Edits to a nanobody against a CheY-like chemotaxis protein

The target was a CheY-like chemotaxis protein from Verrucomicrobiaceae.

Target sequence: MSDTPISAPSAHGGPLKVLVVDDGRSSADVLGLFFELEGHQVTVVYDGSSALEKVREVPPDLIVMDLNMPGLSGYETAGMIREMEGGGGIHLYALSGGLADVEGVKAREAGFDGFLPKPVVPDDLRALLAGLPV

Starting nanobody, numbered sequentially along the chain: EVQLVESGGGLVQPGGSLRLSCTASGMIFDLNAMGWYRQAPGNQRELAATILGDTMTAYADSVKGRFTISRDKNTVYLQMNSLKPEDTAVYYCHLAQRYRGAPVLNYWGQGTQVTVSS

Folding the sequences together gives this model.
């Protein structure tokens, strides 16, 4: 493990496996670096198909996924994840650039547990992590 | 190969200000974070402030509203205002970066002493 200062264990009792999904490569990569510096194991992918492949390979504890992606949308990808064996146990949060009321309803119907407004800020991410069930 | 050169520490009175700077040289990847961790005697090294890429900033709760981190390419600045005796520590410049698919690499400066005392 790197020589990064040790943070307190999460509400989950240790490092999480985090999957970041966003077709904006720069924003996805920065978000991934944030989670890694917070002490988590992070995979970053840039489309819904790659996300599905990673979930099948190693199911994550947490997915943070952009709703609006070309090809498979975040809504479609979330629905497919929830249909996978064990997919109901994955914490799934949407990244939203639009109106929270409209996108929030659609996100919940697609199987998301919550959402984060863009631009994503560290306080919102830390609050998300602190609120995850054990 | 990666080198971090820090400056700007010193002795100040409570309520005073200091500005730290750190310049990274060598092989610096586009995806990186730069900032400062601090270590008071007898304590573990802890995050003070970091900037990820150009825009995402993170601060320890104890410094929010008093410290401001900013960056110009490979040089990062920490403006420290309203300094308290509790801020006394060695401040280490930190760079975290990764090349695609590789583990994050961490680099540390030699540290600069900040002392807040009457």
């Amino acid at each position: 493990m790197s020589d990064t200062p040790i943070s307190a264990p999460s509400a989950h009792g240790g490092p999480l496996k985090v999957l970041v999904v966003d077709d904006g490569r720069s924003s996805a990569d920065v978000l991934g670096l944030f989670f890694e510096l917070e002490g988590h194991q992070v995979t970053v992918v840039y489309d819904g198909s790659s996300a599905l492949e990673k979930v099948r390979e190693v199911p994550p504890d947490l997915i943070v996924m952009d709703l609006n992606m070309p090809g498979l949308s975040g809504y479609e990808t979330a629905g497919m994840i929830r249909e996978m064996e064990g997919g109901g146990g994955i914490h799934l949060y949407a990244l939203s650039g639009g109106l929270a009321d409209v996108e929030g309803v659609k996100a919940r119907e697609a199987g998301f547990d919550g959402f984060l407004p863009k631009p994503v800020v560290p306080d919102d991410l830390r609050a998300l992590l602190a609120g995850l069930p054990v | 190969e990666v080198q971090l050169v820090e400056s700007g520490g010193g002795l100040v009175q409570p309520g005073g200000s200091l500005r730290l700077s750190c310049t990274a040289s060598g092989m610096i990847f586009d995806l990186n974070a730069m900032g400062w961790y601090r270590q008071a005697p007898g304590n573990q090294r802890e995050l003070a402030a970091t900037i990820l890429g150009d825009t995402m900033t993170a601060y320890a709760d104890s410094v929010k509203g008093r410290f401001t981190i900013s960056r110009d390419k490979n040089t990062v600045y920490l403006q420290m205002n309203s300094l308290k005796p509790e801020d006394t520590a060695v401040y280490y410049c930190h760079l975290a970066q990764r090349y695609r698919g590789a583990p994050v690499l961490n680099y540390w400066g030699q540290g600069t002493q900040v002392t807040v005392s009457s």

All structures and binding effects described here were computed predictions, and none was measured.

Step 1 combined Leu31Ile in CDR1 with Met56Phe in CDR2. Leu31 had rested on target Asp29, Val30 and Leu33, and Met56 on target Val30, Phe34 and Pro122. In the prediction, the mutant looked like a setback, and the starting design remained the template. No reliable pose emerged, though stiffer side chains may have fitted this helical surface less well.

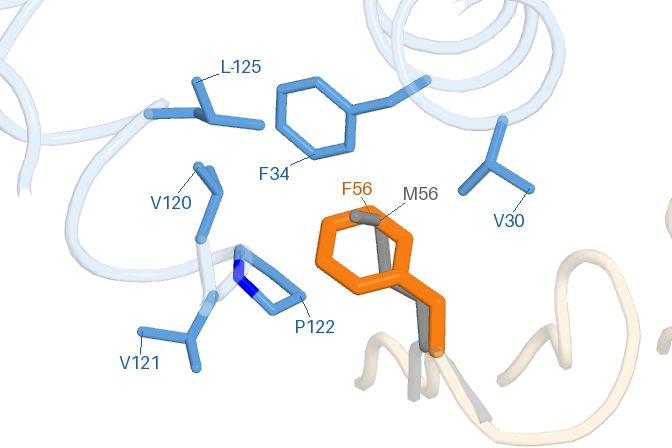
Met56Phe near target Val30, Phe34 and Pro122, with the old side chain gray, the new one orange and target residues blue. Dashes in these pictures mark polar contacts in a single prediction; a bond that most other predictions lack is treated as absent in the text.

Step 2 made Leu52Asp in CDR2, where the leucine had lain against target Leu33 and Phe34. Taken alone, this edit was predicted to bind far less tightly than the template. Its pose was uncertain, but burying a carboxylate against hydrophobic residues was probably costly.

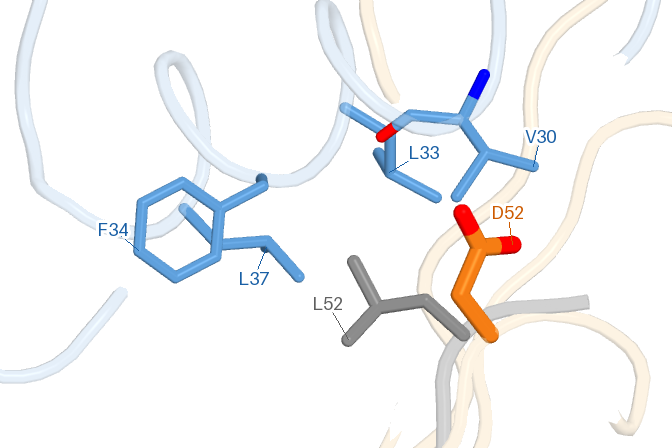
Leu52Asp laid onto the template's pose, near target Leu33 and Phe34.

Step 3 paired Ala33Thr in CDR1 with Val104Tyr in CDR3. Ala33 had grazed target Leu33 and Leu37, and Val104 had contacted target Glu36. The model indicated severely impaired binding. It gave no dependable pose, and the effects of the two larger side chains could not be separated.

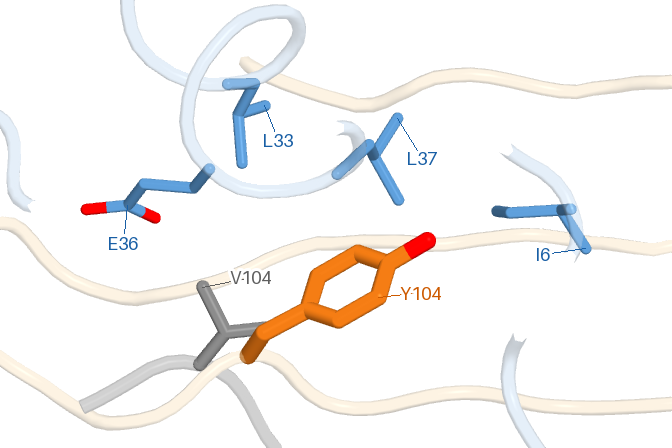
Val104Tyr near target Leu33, Glu36 and Leu37.

Step 4 introduced Leu31Phe and, in CDR3, Ala96Leu. The old residues had touched target Asp29, Val30 and Leu33, and target Leu37, respectively. The variant was expected to bind less tightly than the template. Its contacts were unresolved, leaving crowding by the new ring only a possibility.

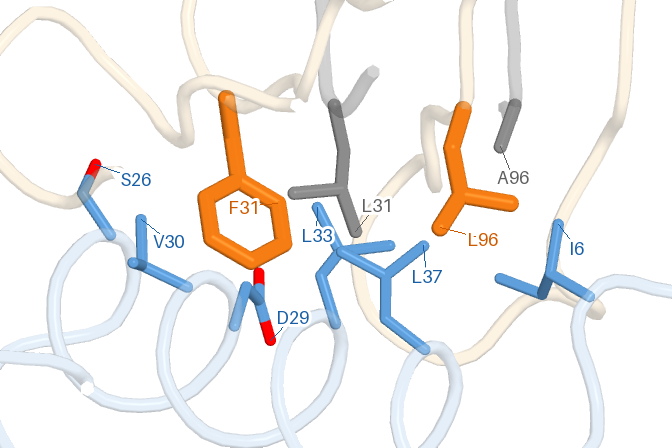
Leu31Phe and Ala96Leu near target Asp29, Val30, Leu33 and Leu37.

Step 5 joined Thr57Leu in CDR2 to Val104Asn. Thr57 had only brushed target Pro122, while Val104 had leaned on target Glu36. Introduced into the binder, the pair compromised predicted affinity. No clear pose resulted, but a small amide may have covered the glutamate's aliphatic stem poorly.

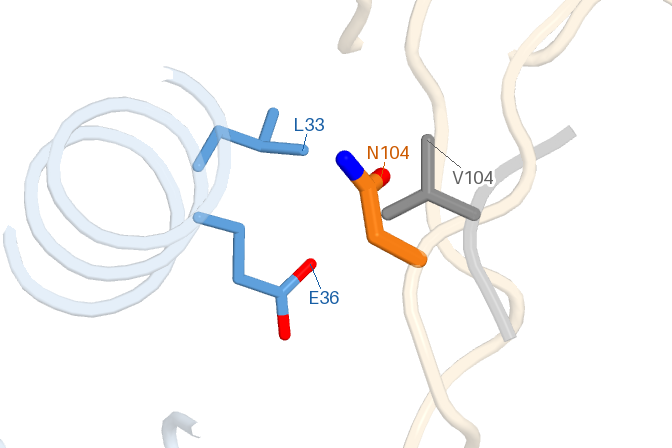
Val104Asn near target Leu33 and Glu36.

Step 6 tested Leu52Ile, at the contact with target Leu33 and Phe34, and Thr57Tyr, at the fringe of target Pro122. The modelled mutant looked like a loss and could not be placed reliably. Branching nearer the backbone may have disturbed packing at position 52, although the tyrosine could also have been responsible.

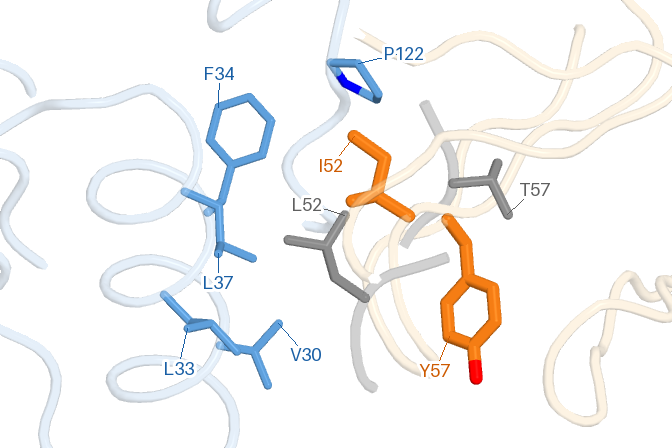
Leu52Ile and Thr57Tyr near target Leu33, Phe34 and Pro122.

Step 7 placed Leu105Glu and Asn106Asp in CDR3. Leu105 had made no lasting contact, and Asn106 had lightly touched target Asp3 and Thr4. Taken together, the edits were predicted to loosen binding. The pose was unsettled, but repulsion from acidic target residues such as Asp3 was plausible.

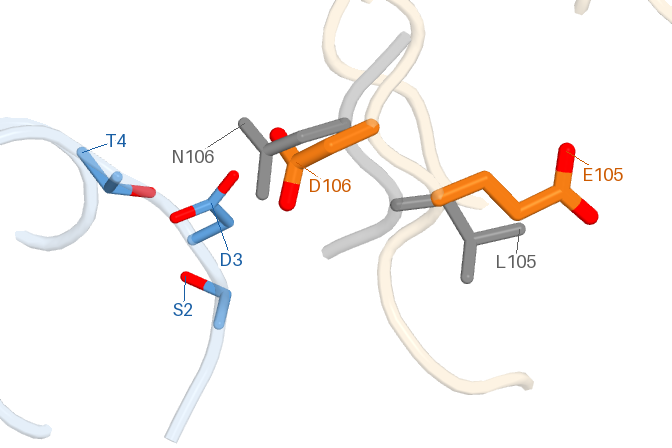
Leu105Glu and Asn106Asp laid onto the template's pose, near target Ser2, Asp3 and Thr4.

Step 8 made Thr57Leu by itself, replacing the threonine that skimmed target Pro122. The model indicated improved binding, and the variant became the template. Leucine touched that proline just as lightly, so contacts did not explain the gain. The result did point to Val104Asn as the liability in step 5.

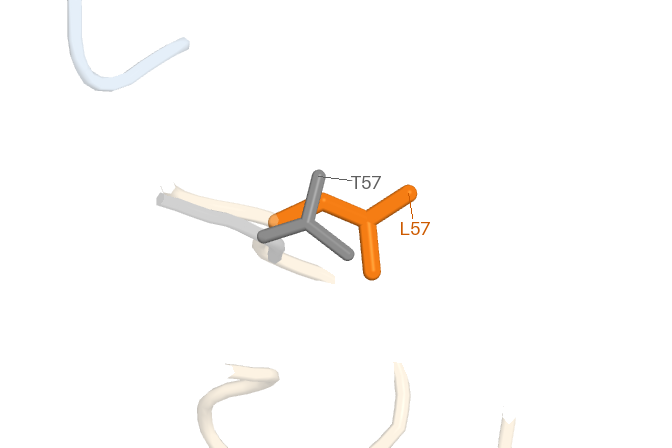
Thr57Leu, with no target residue close enough to be drawn.

Step 9 combined Ala58Tyr in CDR2 with Ala96Leu. The alanines had contacted target Pro122 and Leu37, respectively. The variant was expected to bind far more tightly than the template, and both edits were carried forward. Tyr58 reached target Phe34, Leu37, Glu38, Pro122 and Arg126 and hydrogen-bonded to Glu38, while Leu96 stayed on target Leu37. Binder Asp61 gained a salt bridge to target Arg126, and binder Leu31 left target Val30. The ring probably filled space between two target helices, although neither edit was tested alone.

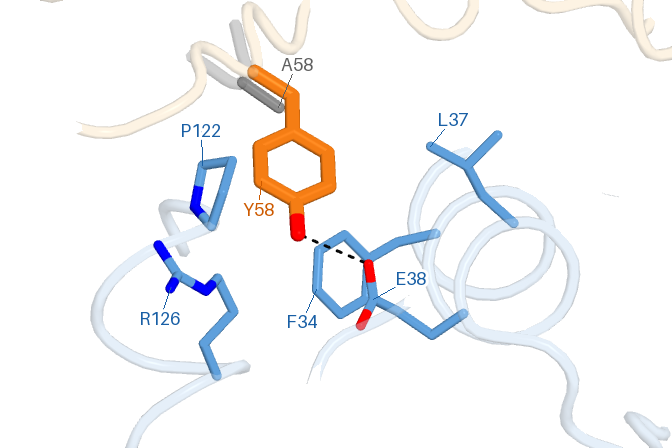
Ala58Tyr among target Phe34, Leu37, Glu38, Pro122 and Arg126.

Step 10 made Asn32Ile in CDR1 and Arg98His in CDR3. Asn32 had grazed target Leu33, and Arg98 had formed a salt bridge with target Glu36. Introduced into the template, the edits lowered predicted affinity. The pose shifted, with Ile32 on target Asp29 and Val30, and His98 against target Arg25 and hydrogen-bonded to Asp29. These and other new contacts apparently did not repay the loss of the salt bridge and of packing by binder Leu31 and Met56.

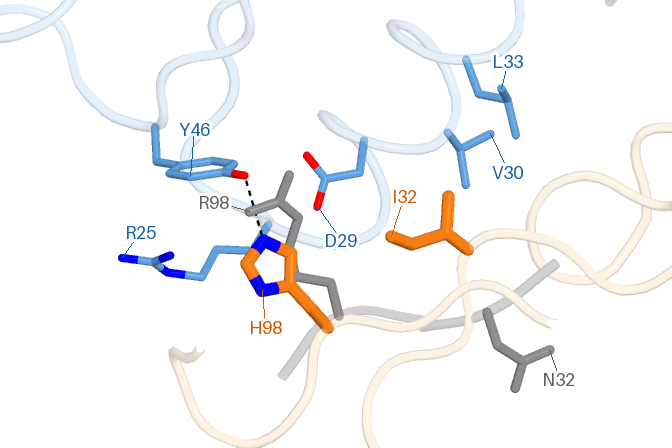
Arg98His and Asn32Ile near target Arg25, Asp29 and Val30, with the old binder laid onto the new pose.

Step 11 paired Tyr58Arg with Leu96Gly. Tyr58 had spanned the site between target Phe34 and Arg126, and Leu96 had covered target Leu37. In the prediction, the mutant looked like a large step backward, with no trustworthy pose. Arginine may have been repelled by target Arg126, and glycine offered no side chain for packing.

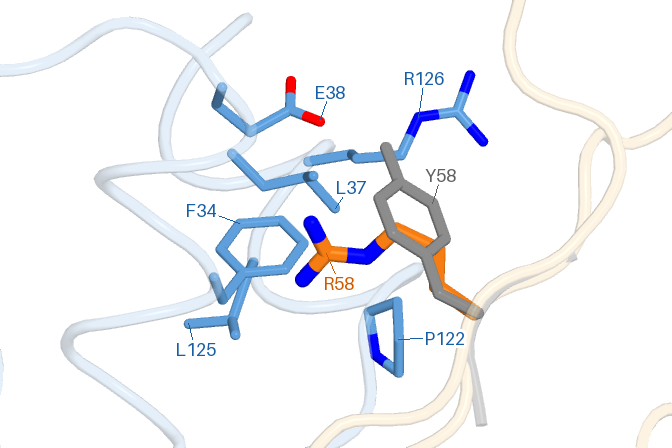
Tyr58Arg laid onto the template's pose, near target Phe34, Glu38 and Arg126.

Step 12 made only Tyr58Trp, exchanging the ring that bridged the two target helices. Taken alone, the edit was predicted to weaken binding greatly. Tryptophan kept target Phe34, Leu37 and the hydrogen bond to Glu38, but lost target Pro122 and Arg126. The salt bridge from binder Asp61 also disappeared, and binder Met56 left target Phe34. The larger ring seemed unable to engage both helices in this template.

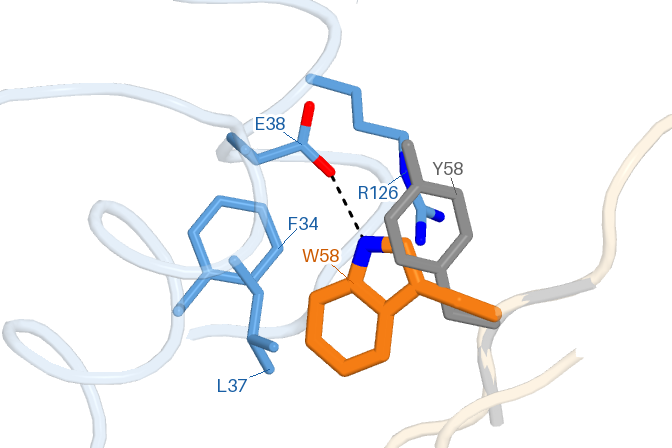
Tyr58Trp near target Phe34, Leu37 and Glu38, with the old binder laid onto the new pose.

Step 13 combined Leu31Ile with Gly53Ser in CDR2. Leu31 had lain on target Asp29 and Leu33, and Gly53 had brushed target Val30 and Leu33. The model indicated strongly impaired binding. Ile31 contacted target Ser26, Asp29 and Val30, Ser53 only grazed Val30, and binder Met56 lost that valine. Other packing was gained, so contacts did not readily explain so large a drop.

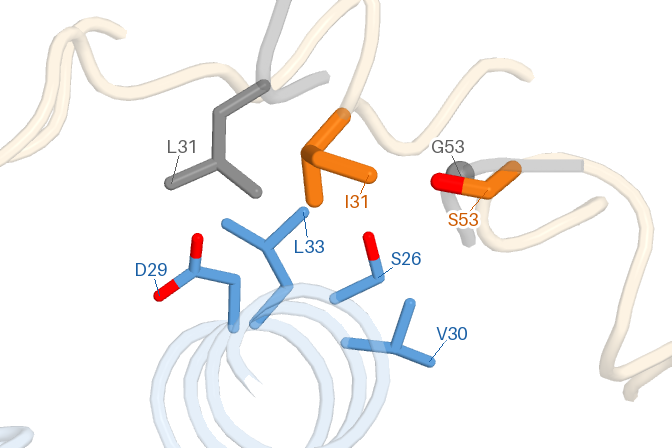
Leu31Ile and Gly53Ser near target Ser26, Asp29, Val30 and Leu33.

Step 14 introduced Tyr58Gly and Leu96Ala, replacing the ring bonded to target Glu38 and the leucine on target Leu37. The variant was expected to bind far less tightly than the template. No firm pose was found, and the shortened residues presumably left much of this surface uncovered.

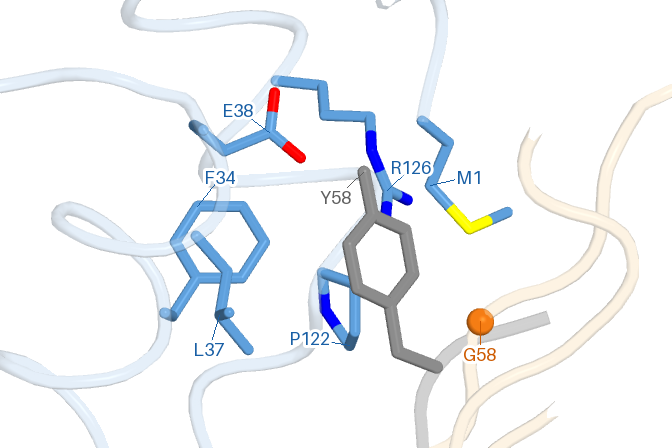
Tyr58Gly near target Phe34, Glu38, Pro122 and Arg126.

Step 15 joined Leu31Asn to Val104Tyr. Leu31 had touched target Asp29 and Leu33, and Val104 target Glu36. Introduced into the binder, the pair improved predicted affinity and entered the template. Asn31 met target Ser26 and hydrogen-bonded to Asp29, while Tyr104 covered target Leu33 and Glu36. Binder Ala33 and Leu96 also closed onto target Leu33, and binder Leu52 replaced Tyr58 on target Leu37, although binder Arg98 lost its salt bridge. A polar partner for the aspartate and fuller burial of target Leu33 may both have helped.

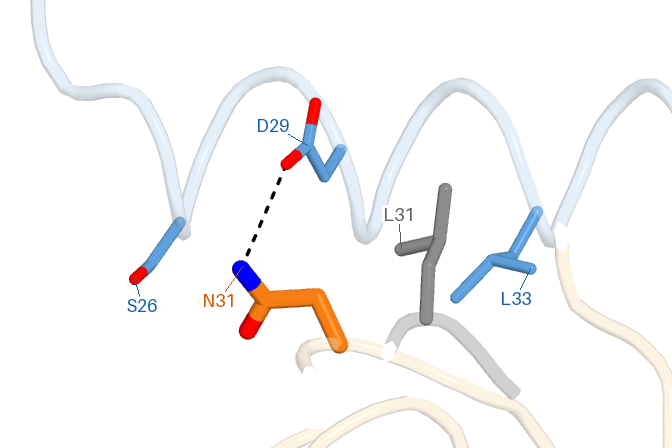
Leu31Asn near target Ser26, Asp29 and Leu33.

Step 16 tested Leu52Val with Tyr58Trp. Leu52 had covered target Leu33, Phe34 and Leu37, and Tyr58 target Phe34, Glu38, Pro122 and Arg126. The modelled mutant looked like a major setback. Val52 reached only target Val30 and Leu33, while Trp58 kept the tyrosine's neighbours without its hydrogen bond. Binder Asn31 also lost its hydrogen bond. Shorter hydrophobic reach and poorer polar pairing probably contributed.

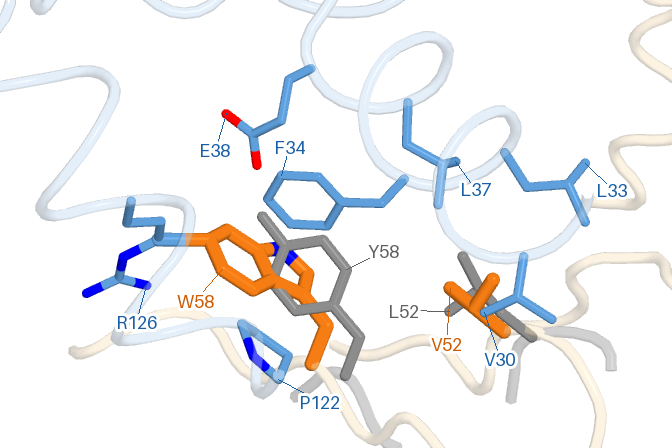
Tyr58Trp and Leu52Val near target Leu33, Phe34, Glu38 and Arg126.

Step 17 made Asn32Ser, at a marginal contact with target Leu33, and Leu52Tyr, on the patch of target Leu33, Phe34 and Leu37. Taken together, the edits were predicted to weaken binding sharply. The pose was uncertain, but tyrosine may have been too bulky for the leucine's place.

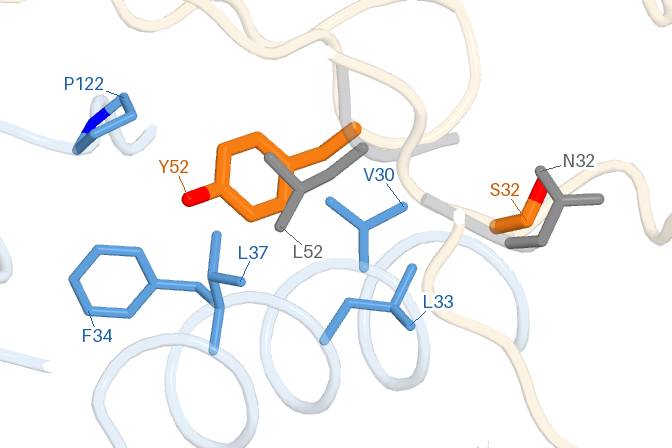
Leu52Tyr and Asn32Ser near target Val30, Leu33, Phe34 and Leu37.

Step 18 paired Ala33His with Thr55Ile in CDR2. Ala33 had sat against target Leu33, and Thr55 had skimmed target Val30. The model indicated greatly impaired binding and gave no reliable pose. Histidine may have crowded a tight site, as threonine may have done in step 3, though neither was tested alone.

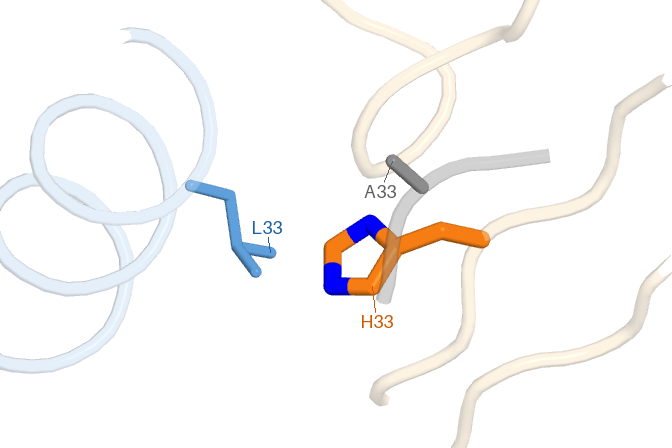
Ala33His beside target Leu33.

The best design was the template from step 15, carrying Leu31Asn, Thr57Leu, Ala58Tyr, Ala96Leu and Val104Tyr. Its interface was modelled with confidence, and it was predicted to bind far better than the starting nanobody.

Final sequence: EVQLVESGGGLVQPGGSLRLSCTASGMIFDNNAMGWYRQAPGNQRELAATILGDTMLYYADSVKGRFTISRDKNTVYLQMNSLKPEDTAVYYCHLLQRYRGAPYLNYWGQGTQVTVSS

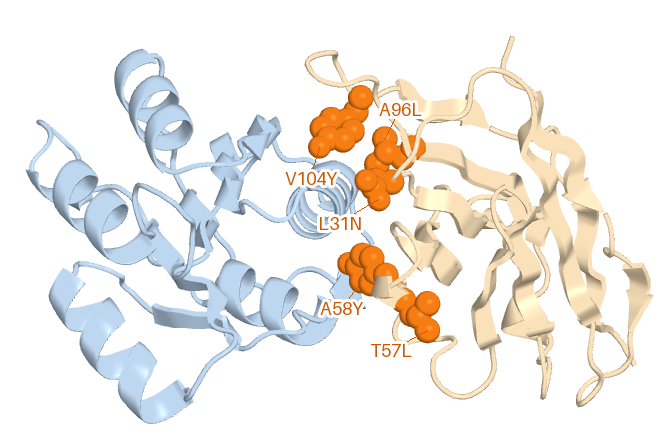
The final complex, with the target pale blue, the binder pale orange and the side chains changed from the start as orange spheres.

Overall, the predictions favored hydrophobic cover for target Val30, Leu33, Phe34 and Leu37, supplied by binder Leu52, Met56, Leu96, Tyr104 and a small Ala33. They favored tyrosine at binder position 58, spanning two helices and hydrogen-bonding to target Glu38, and leucine at 57 for reasons that remained unclear. At the polar edges, the preferred design paired binder Asn31, Asp61 and Lys64 with target Asp29, Arg126 and Asp123, respectively. The clearest binder choices to avoid were aspartate at 52, tryptophan at 58 and asparagine at 104. Paired edits argued less directly against other replacements at 52 or 58, larger residues at 33, smaller ones at 96 and acidic ones at 105 and 106.